# Tuning a minibinder against an Ancylostoma NTR domain-containing protein

The target is an NTR domain-containing protein from Ancylostoma, possibly just one domain of it.

Target sequence: MYIISIQLRRERMLLLLILLGSFTAAEKVNCNCTAISLEQRLCLGSYVSHVVSRGEDVSLRTHYLRVYTVEHKKVYKNSSELPTKIVTTQKCGIKLRNGTEYLIGAWYTDYANHGLYIVKCDLRKKWNNVTEEDRDKLEKYYSSNYTCPEPVEYEDDF

Starting minibinder: MRRRRRRRARAIIAAEIKRIIERAKNFQEIVFGFRRLMRRIEREGASREVKRLAREIYFIFIDKL

The predicted pose of the binder on its target:
């Protein structure tokens, strides 16, 4: 009995040590975002658009993914037609309320028969919160064929 | 041959995404790391298939956080 109890305590202590070492992982699973500038977010996205959400397309939902239908009011990168399906993840994804307008930054994906994917901490801002300054930055950044500088932070990691 | 190339590409991309997740302090840094990876492989001429594979692996890792 006491030998088994000692072994159980060692196993619980090892589990506690593993859990304590996982605190950084807990911050990741909480999908926490830091405050970063619009310029930093613009440098990561391939496509930036002012959209109106038409709500979730539940027929395309999976265990891993959620899909919204949007209408593009303005595409900021050289005025091209973009896919109308916004693909996001169930975990750490975004929500686009039906009828609400957003500024989004997204990437191309083959999912949903050609869509745009975006997750939490990417560019997603309610249009009501897009300031005049923000719009000026968007126009300067994309209409001038501005080349985004690569962050040195990325190179230091590799 | 194609299966071997895909398997090797998958392993390389999975390792890169795993490193991004392990080094990141929070989810924001995971998002930045993945976007930098996508820009890098695009700059290096990655095929449409390689880019699709990277996105699929990323979604799988996000689900497992």
């Amino acid at each position: 009995m006491y030998i088994i109890s000692i072994q159980l305590r060692r196993e619980r202590m090892l589990l506690l040590l593993i859990l304590l070492g996982s605190f950084t992982a807990a911050e990741k699973v909480n999908c926490n975002c830091t405050a970063i500038s619009l310029e930093q977010r613009l440098c990561l996205g391939s496509y930036v658009s002012h959209v109106v959400s038409r709500g979730e397309d539940v027929s395309l939902r999976t265990h891993y993914l959620r899909v919204y239908t949007v209408e593009h009011k303005k595409v900021y990168k050289n005025s091209s037609e973009l896919p109308t399906k916004i693909v996001t993840t169930q975990k750490c994804g975004i929500k686009l309320r039906n009828g609400t307008e957003y500024l989004i930054g997204a990437w191309y994906t083959d999912y949903a028969n050609h869509g745009l994917y975006i997750v939490k901490c990417d560019l997603r801002k309610k249009w009501n919160n897009v300031t005049e300054e923000d719009r000026d930055k968007l126009e300067k950044y994309y209409s001038s064929n501005y080349t985004c500088p690569e962050p040195v932070e990325y190179e230091d990691d590799f | 041959m194609r299966r071997r190339r895909r398997r090797r590409a998958r392993a390389i991309i999975a390792a890169e995404i795993k490193r991004i997740i392990e080094r990141a302090k929070n989810f924001q840094e995971i998002v930045f790391g993945f976007r930098r990876l996508m820009r890098r492989i695009e700059r290096e001429g990655a095929s449409r298939e390689v880019k699709r594979l990277a996105r699929e692996i990323y979604f799988i890792f996000i689900d497992k956080l």

Every structure and every effect on binding here is a model's prediction, not a measurement.

## Near the target's C121 and Y108

Step 1 makes two mutations in the starting design, R19->Y and Q28->D. R19, in helix 1, has no stable contact. Q28, in helix 2, lies against the target's C33, T34 and C121 and forms a backbone hydrogen bond with its N32. The model finds this variant less likely to bind, so the start remains the working design. Y19 makes no lasting contact either. D28 gains a salt bridge to the target's R41, but the pose shifts and the hydrogen bonds to N32 and C121 go. That trade may be poor, though neither mutation is tested alone.

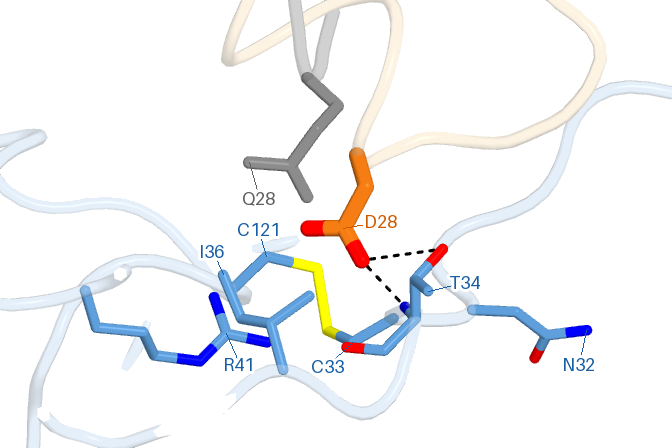
Q28->D near the target's N32, T34, R41 and C121, with the old side chain gray, the new one orange and target residues blue. Dashes in these pictures mark polar contacts in a single prediction; the description keeps to bonds found in a majority of the models.

Step 2 is R55->W in helix 3, where the arginine touches the target's T109 and hydrogen-bonds to the backbone of its Y108. By the model, the result is far more likely to bind, and it becomes the working design. The tryptophan spreads across the target's W107, T109, D110, Y111 and Y117. As the pose shifts, the binder's Y58 gains a hydrogen bond to Y117, and its F27 a backbone bond to the target's N30. A broad ring suits such an aromatic patch, but the gain could also come from removing the arginine and letting the binder resettle.

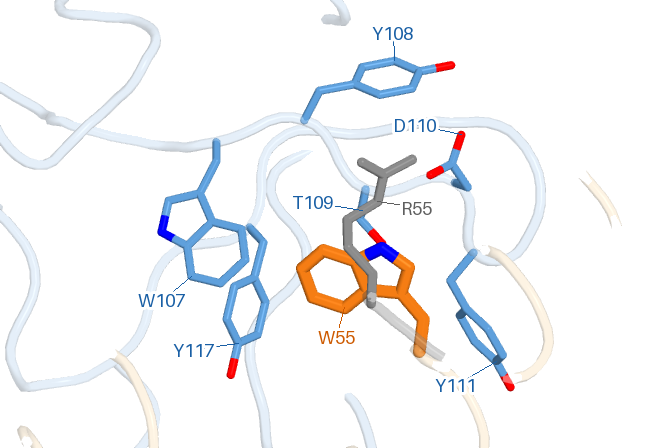
R55->W among the target's W107, Y108, T109, D110, Y111 and Y117.

## The binding face of helices 2 and 3

Step 3 reverses a charge in helix 2 with R36->E. The arginine only grazes the target's D156. The predicted chance of binding is about the same, and the mutation is not kept. E36 finds no regular partner, which suggests that charge matters little here.

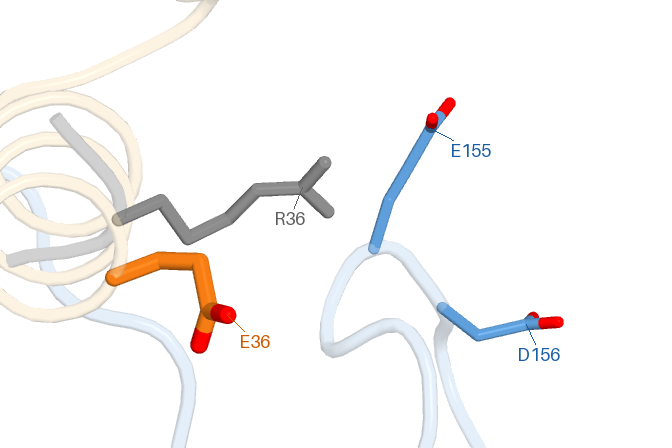
R36->E beside the target's E155 and D156.

Step 4 combines F27->Q and W55->Y. F27, in helix 2, rests on the target's C92 and V119, while W55 covers the patch around its Y117. The model rates the pair far less likely to bind, and both are discarded. It cannot place the binder reliably, so there are no new contacts to read. Putting a polar amide on a hydrophobic surface is a plausible cause, but the smaller ring at 55 may contribute.

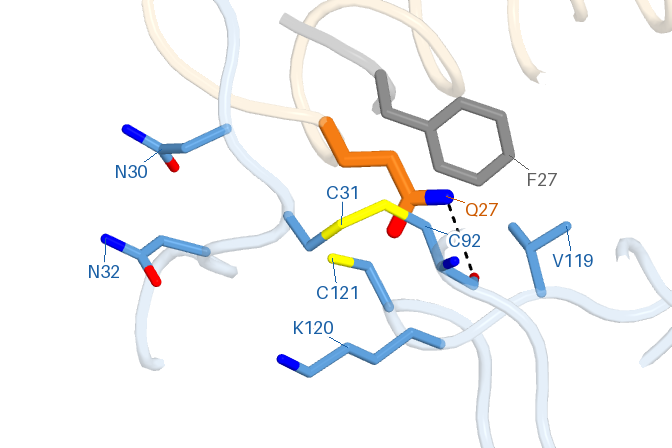
F27->Q with the target's N30, C92 and V119.

Step 5 is F32->K, replacing a helix 2 ring that leans on the target's L44. Binding looks about as likely as before to the model, and F32 stays. The lysine merely brushes the target's E153 and Y154, so the L44 contact seems dispensable.

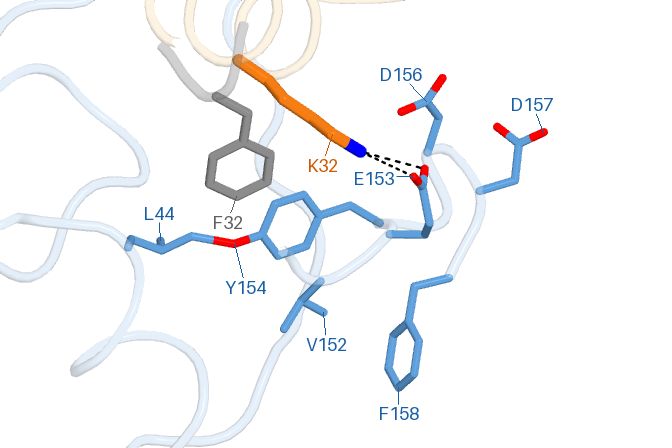
F32->K near the target's L44, E153 and Y154.

Step 6 tries R52->K in helix 3. The arginine lies against the target's D110 and hydrogen-bonds to its backbone. The model sees no real change in the likelihood of binding, so the working design stands. Lysine loses the hydrogen bond but still touches D110, and either long, positive side chain probably suits that acidic neighbour.

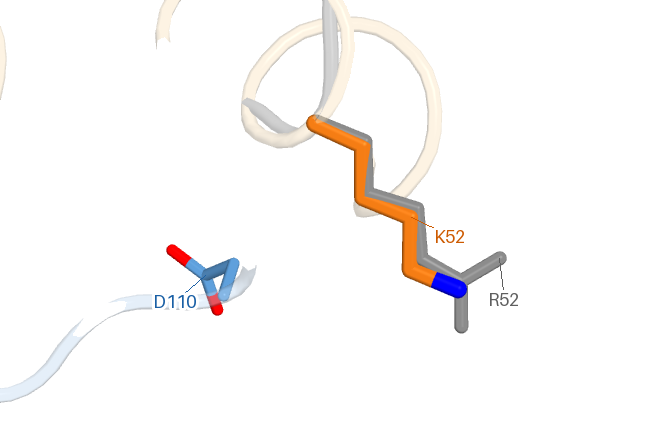
R52->K at the target's D110, with the old binder laid onto the new pose.

Step 7 pairs F27->L with Y58->A. F27 sits on the target's C92 and V119, and Y58, in helix 3, both contacts and hydrogen-bonds to its Y117. This design is predicted to be far less likely to bind and is dropped. In a shifted pose, L27 touches the target's C31, C92 and C121 but not V119, and A58 has no stable contact. Losing either ring, or both, could explain the decline.

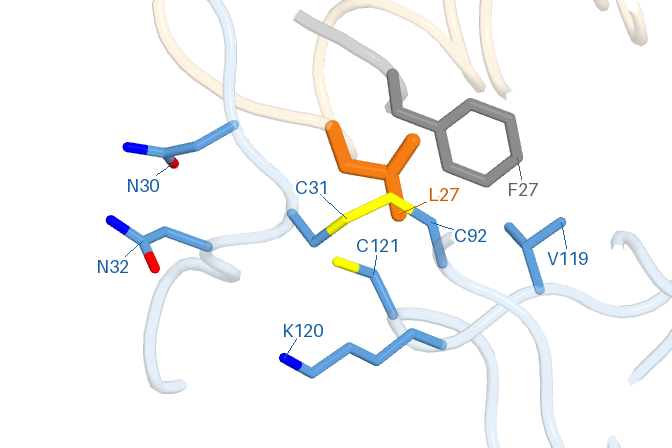
F27->L with the target's C31, C92, V119 and C121.

## Helices 1 and 2 and the C-terminal loop

Step 8 makes F34->M and R35->K in helix 2. Both old residues touch the target's W107, and R35 also bonds to the backbone of its L44 and forms a salt bridge with its D122. The modelled odds of binding hardly move, and neither mutation is kept. M34 loses its contact, while K35 holds on to W107 and D122. Those retained contacts, plus new backbone bonds from helix 1 to the target's K28, may cover the losses.

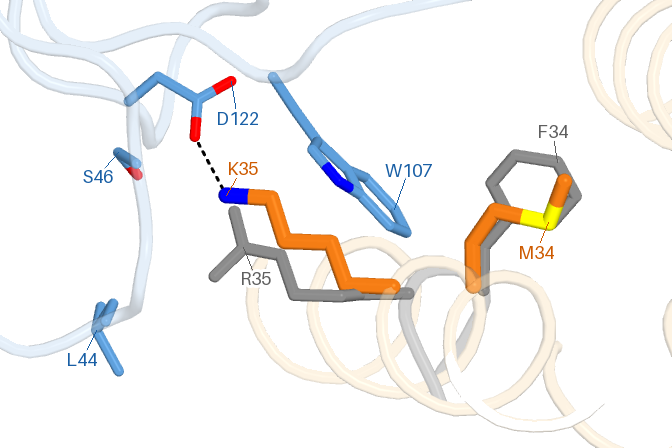
R35->K and F34->M near the target's L44, W107 and D122.

Step 9 introduces F27->D and L65->V. F27 contacts the target's C92 and V119, and the binder's C-terminal L65 makes a backbone hydrogen bond to the target's K91. Binding becomes far less likely, by the model, and the pair is set aside. V65 preserves its bond, whereas D27 keeps only C92, losing V119 and the backbone bond to N30. Suspicion falls on position 27, where a short, charged side chain should suit the hydrophobic surface poorly, though it is not changed alone.

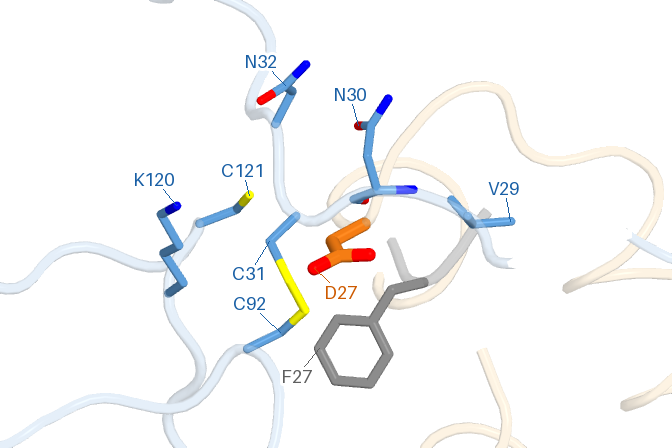
F27->D beside the target's N30 and C92.

Step 10 is I30->F, at a helix 2 position touching the target's V29. The model considers the variant about equally likely to bind, and I30 remains. The bulkier ring only skims V29. The pose shifts, and contacts gained and lost elsewhere may cancel out.

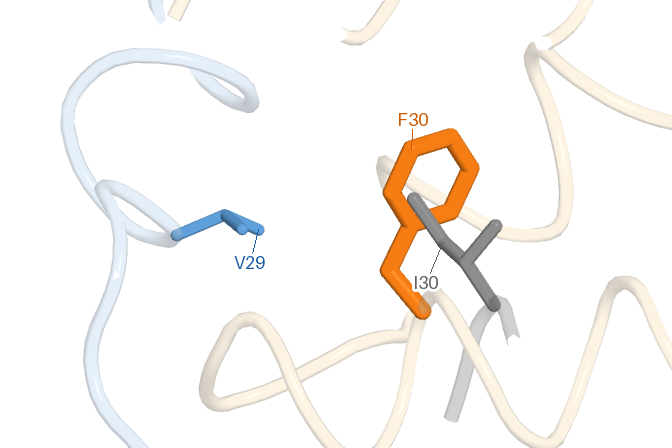
I30->F next to the target's V29.

Step 11 makes E22->N in helix 1, where the glutamate has no lasting target contact. The predicted likelihood of binding is essentially unchanged, as is the working design. Asparagine makes no such contact either, so this position probably lies outside the interface.

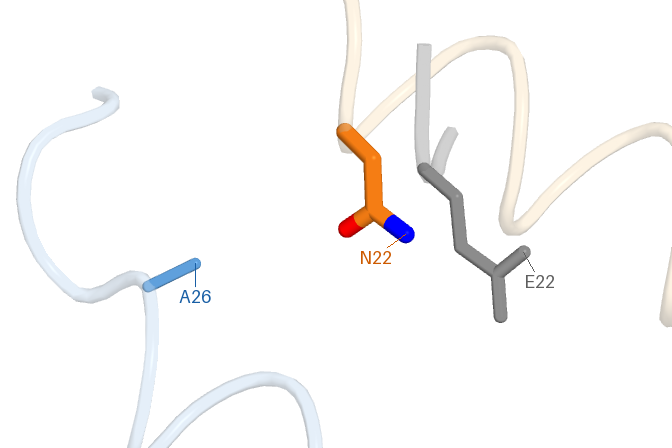
E22->N with the target's A26.

Step 12 joins R35->Y with L65->T. R35 engages the target's L44, W107 and D122, and the binder's L65 bonds through its backbone to the target's K91. By the model, this design is about as likely to bind, and it is not adopted. Y35 contacts W107 and Y117 and hydrogen-bonds to D122, so a hydroxyl can apparently stand in for the charge. T65 keeps the K91 bond, as expected for a backbone contact, and touches the target's F23.

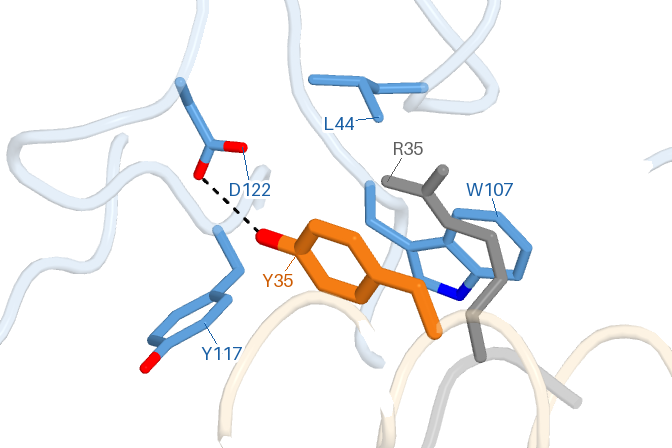
R35->Y among the target's L44, W107, Y117 and D122.

Step 13 applies F32->N and W55->G. F32 touches the target's L44, and W55 spans its aromatic patch from W107 to Y117. The model puts the chance of binding at roughly the same level, and the working design keeps both rings. N32 of the binder barely reaches L44, and G55 has no stable contact. The pose shifts and helix 1 bonds to the target's K28, but the contacts do not really explain this tolerance. Step 2 may owe as much to losing arginine as to gaining tryptophan.

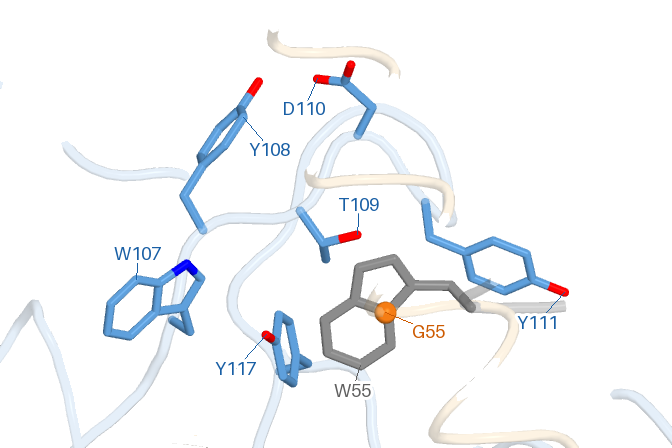
W55->G with the target's W107, T109, D110, Y111 and Y117.

## Around the target's T34, D110 and N30

Step 14 makes Q28->E and I62->V. Q28 touches the target's T34 and C121 and bonds to the T34 backbone, while I62, in helix 3, rests on its T89. The model judges the pair more likely to bind, and both enter the working design. V62 still touches T89. E28 keeps the glutamine's contacts and adds C33, a second hydrogen bond to T34 and a salt bridge to the target's R41. This makes E28 the likelier source of the gain, although it is not isolated. D28 formed the same bridge in step 1, so the bridge alone is no guarantee: side-chain length, the partner mutation or the background may matter.

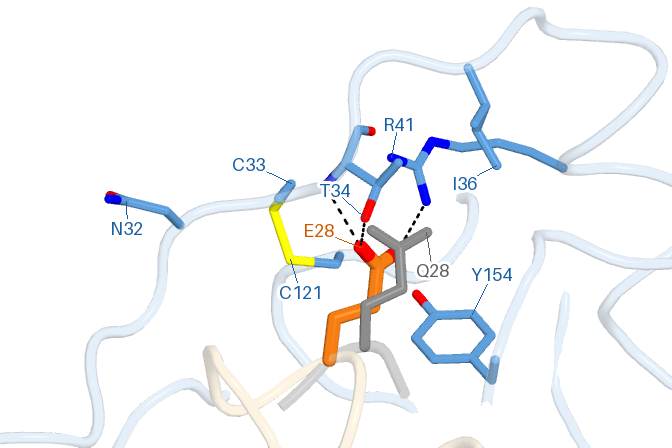
Q28->E near the target's C33, T34, R41 and C121.

Step 15 is R48->E in helix 3, where the arginine lightly touches the target's D110. The variant is less likely to bind, by the model, and is rejected. E48 puts a negative charge close to D110, and the binder's R52 loses its bond to the D110 backbone. Repulsion is the likely reason, showing how a marginal contact can still be sensitive to charge.

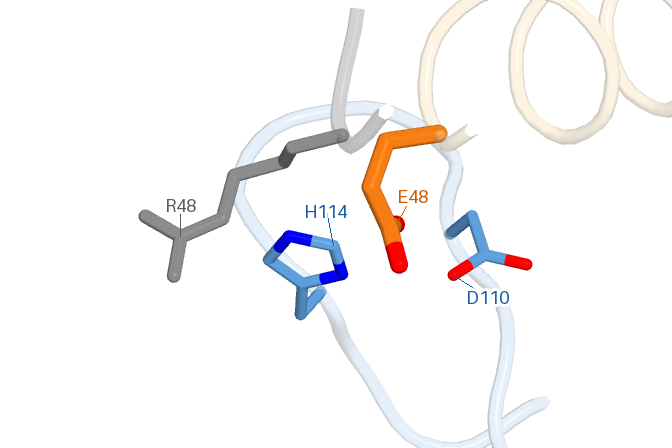
R48->E near the target's D110 and H114.

Step 16 tries M38->I in helix 2, where the methionine lies on the target's W107. The predicted chance of binding falls, so M38 stays. Isoleucine makes no stable contact, the binder's F34 also leaves W107, and its E42 comes close to the like-charged D110 of the target. A shorter, branched side chain probably cannot reach as flexible methionine does.

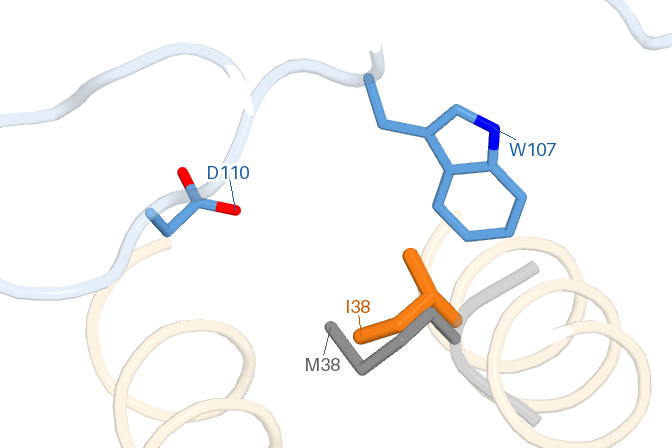
M38->I with the target's W107 and D110.

Step 17 combines N26->T and L37->M. N26, in the loop before helix 2, touches the target's N30 and bonds to the backbone of its N32, while L37 has no regular contact. The model finds binding neither more nor less likely, and the pair is not kept. T26 retains N30 but loses the bond, and M37 also stays clear of the target, suggesting that neither position contributes much.

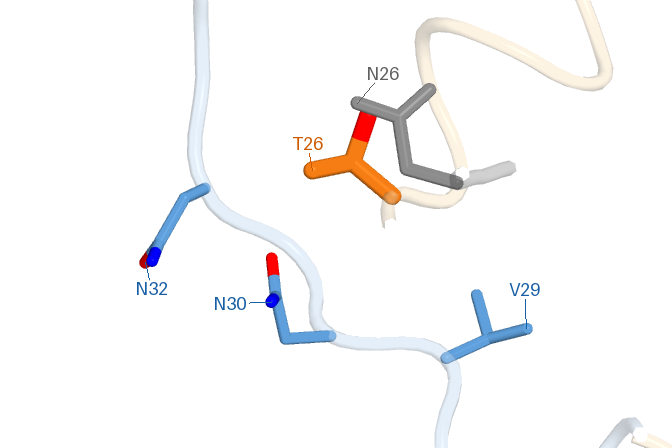
N26->T beside the target's V29, N30 and N32.

## What this target wants

The best design is the one from step 14, carrying Q28->E, R55->W and I62->V. The model rates it far more likely to bind than the start, with a confidently predicted interface.

Final sequence: MRRRRRRRARAIIAAEIKRIIERAKNFEEIVFGFRRLMRRIEREGASREVKRLAWEIYFIFVDKL

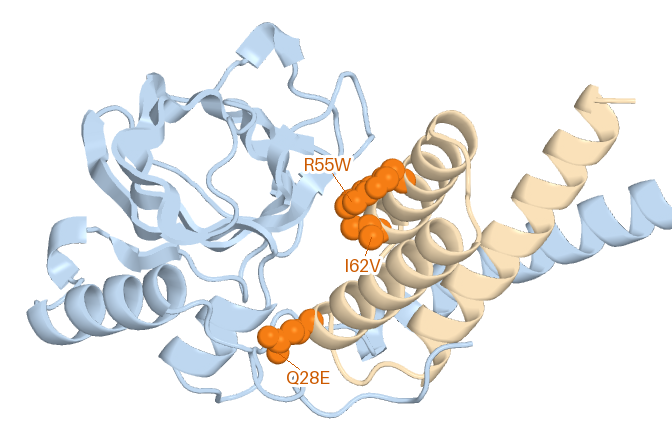
The final complex, with the target pale blue, the binder pale orange and side chains that differ from the start as orange spheres.

On helix 2, the predictions favor phenylalanine at 27 against the target's C92 and V119. Every variant lacking it fares far worse, though each carries a second mutation. They also favor glutamate at 28 by the target's T34 and R41, seen together with valine at 62, and methionine at 38 on its W107. Position 35 accepts arginine, lysine or tyrosine, each reaching the target's W107 and D122.

On helix 3, they favor tryptophan over arginine at 55, although glycine is tolerated in one pairing. Y58 and F59 add aromatic contacts around the target's Y117, but their individual worth is untested. Positive side chains at 48 and 52 suit the target's D110. Binder positions 22, 26, 30, 32, 36 and 37 look permissive for the substitutions tried.

The changes to avoid, by these predictions, are giving up the ring at 27, placing an acid at 48 beside the target's D110, and putting a shorter, branched side chain at 38.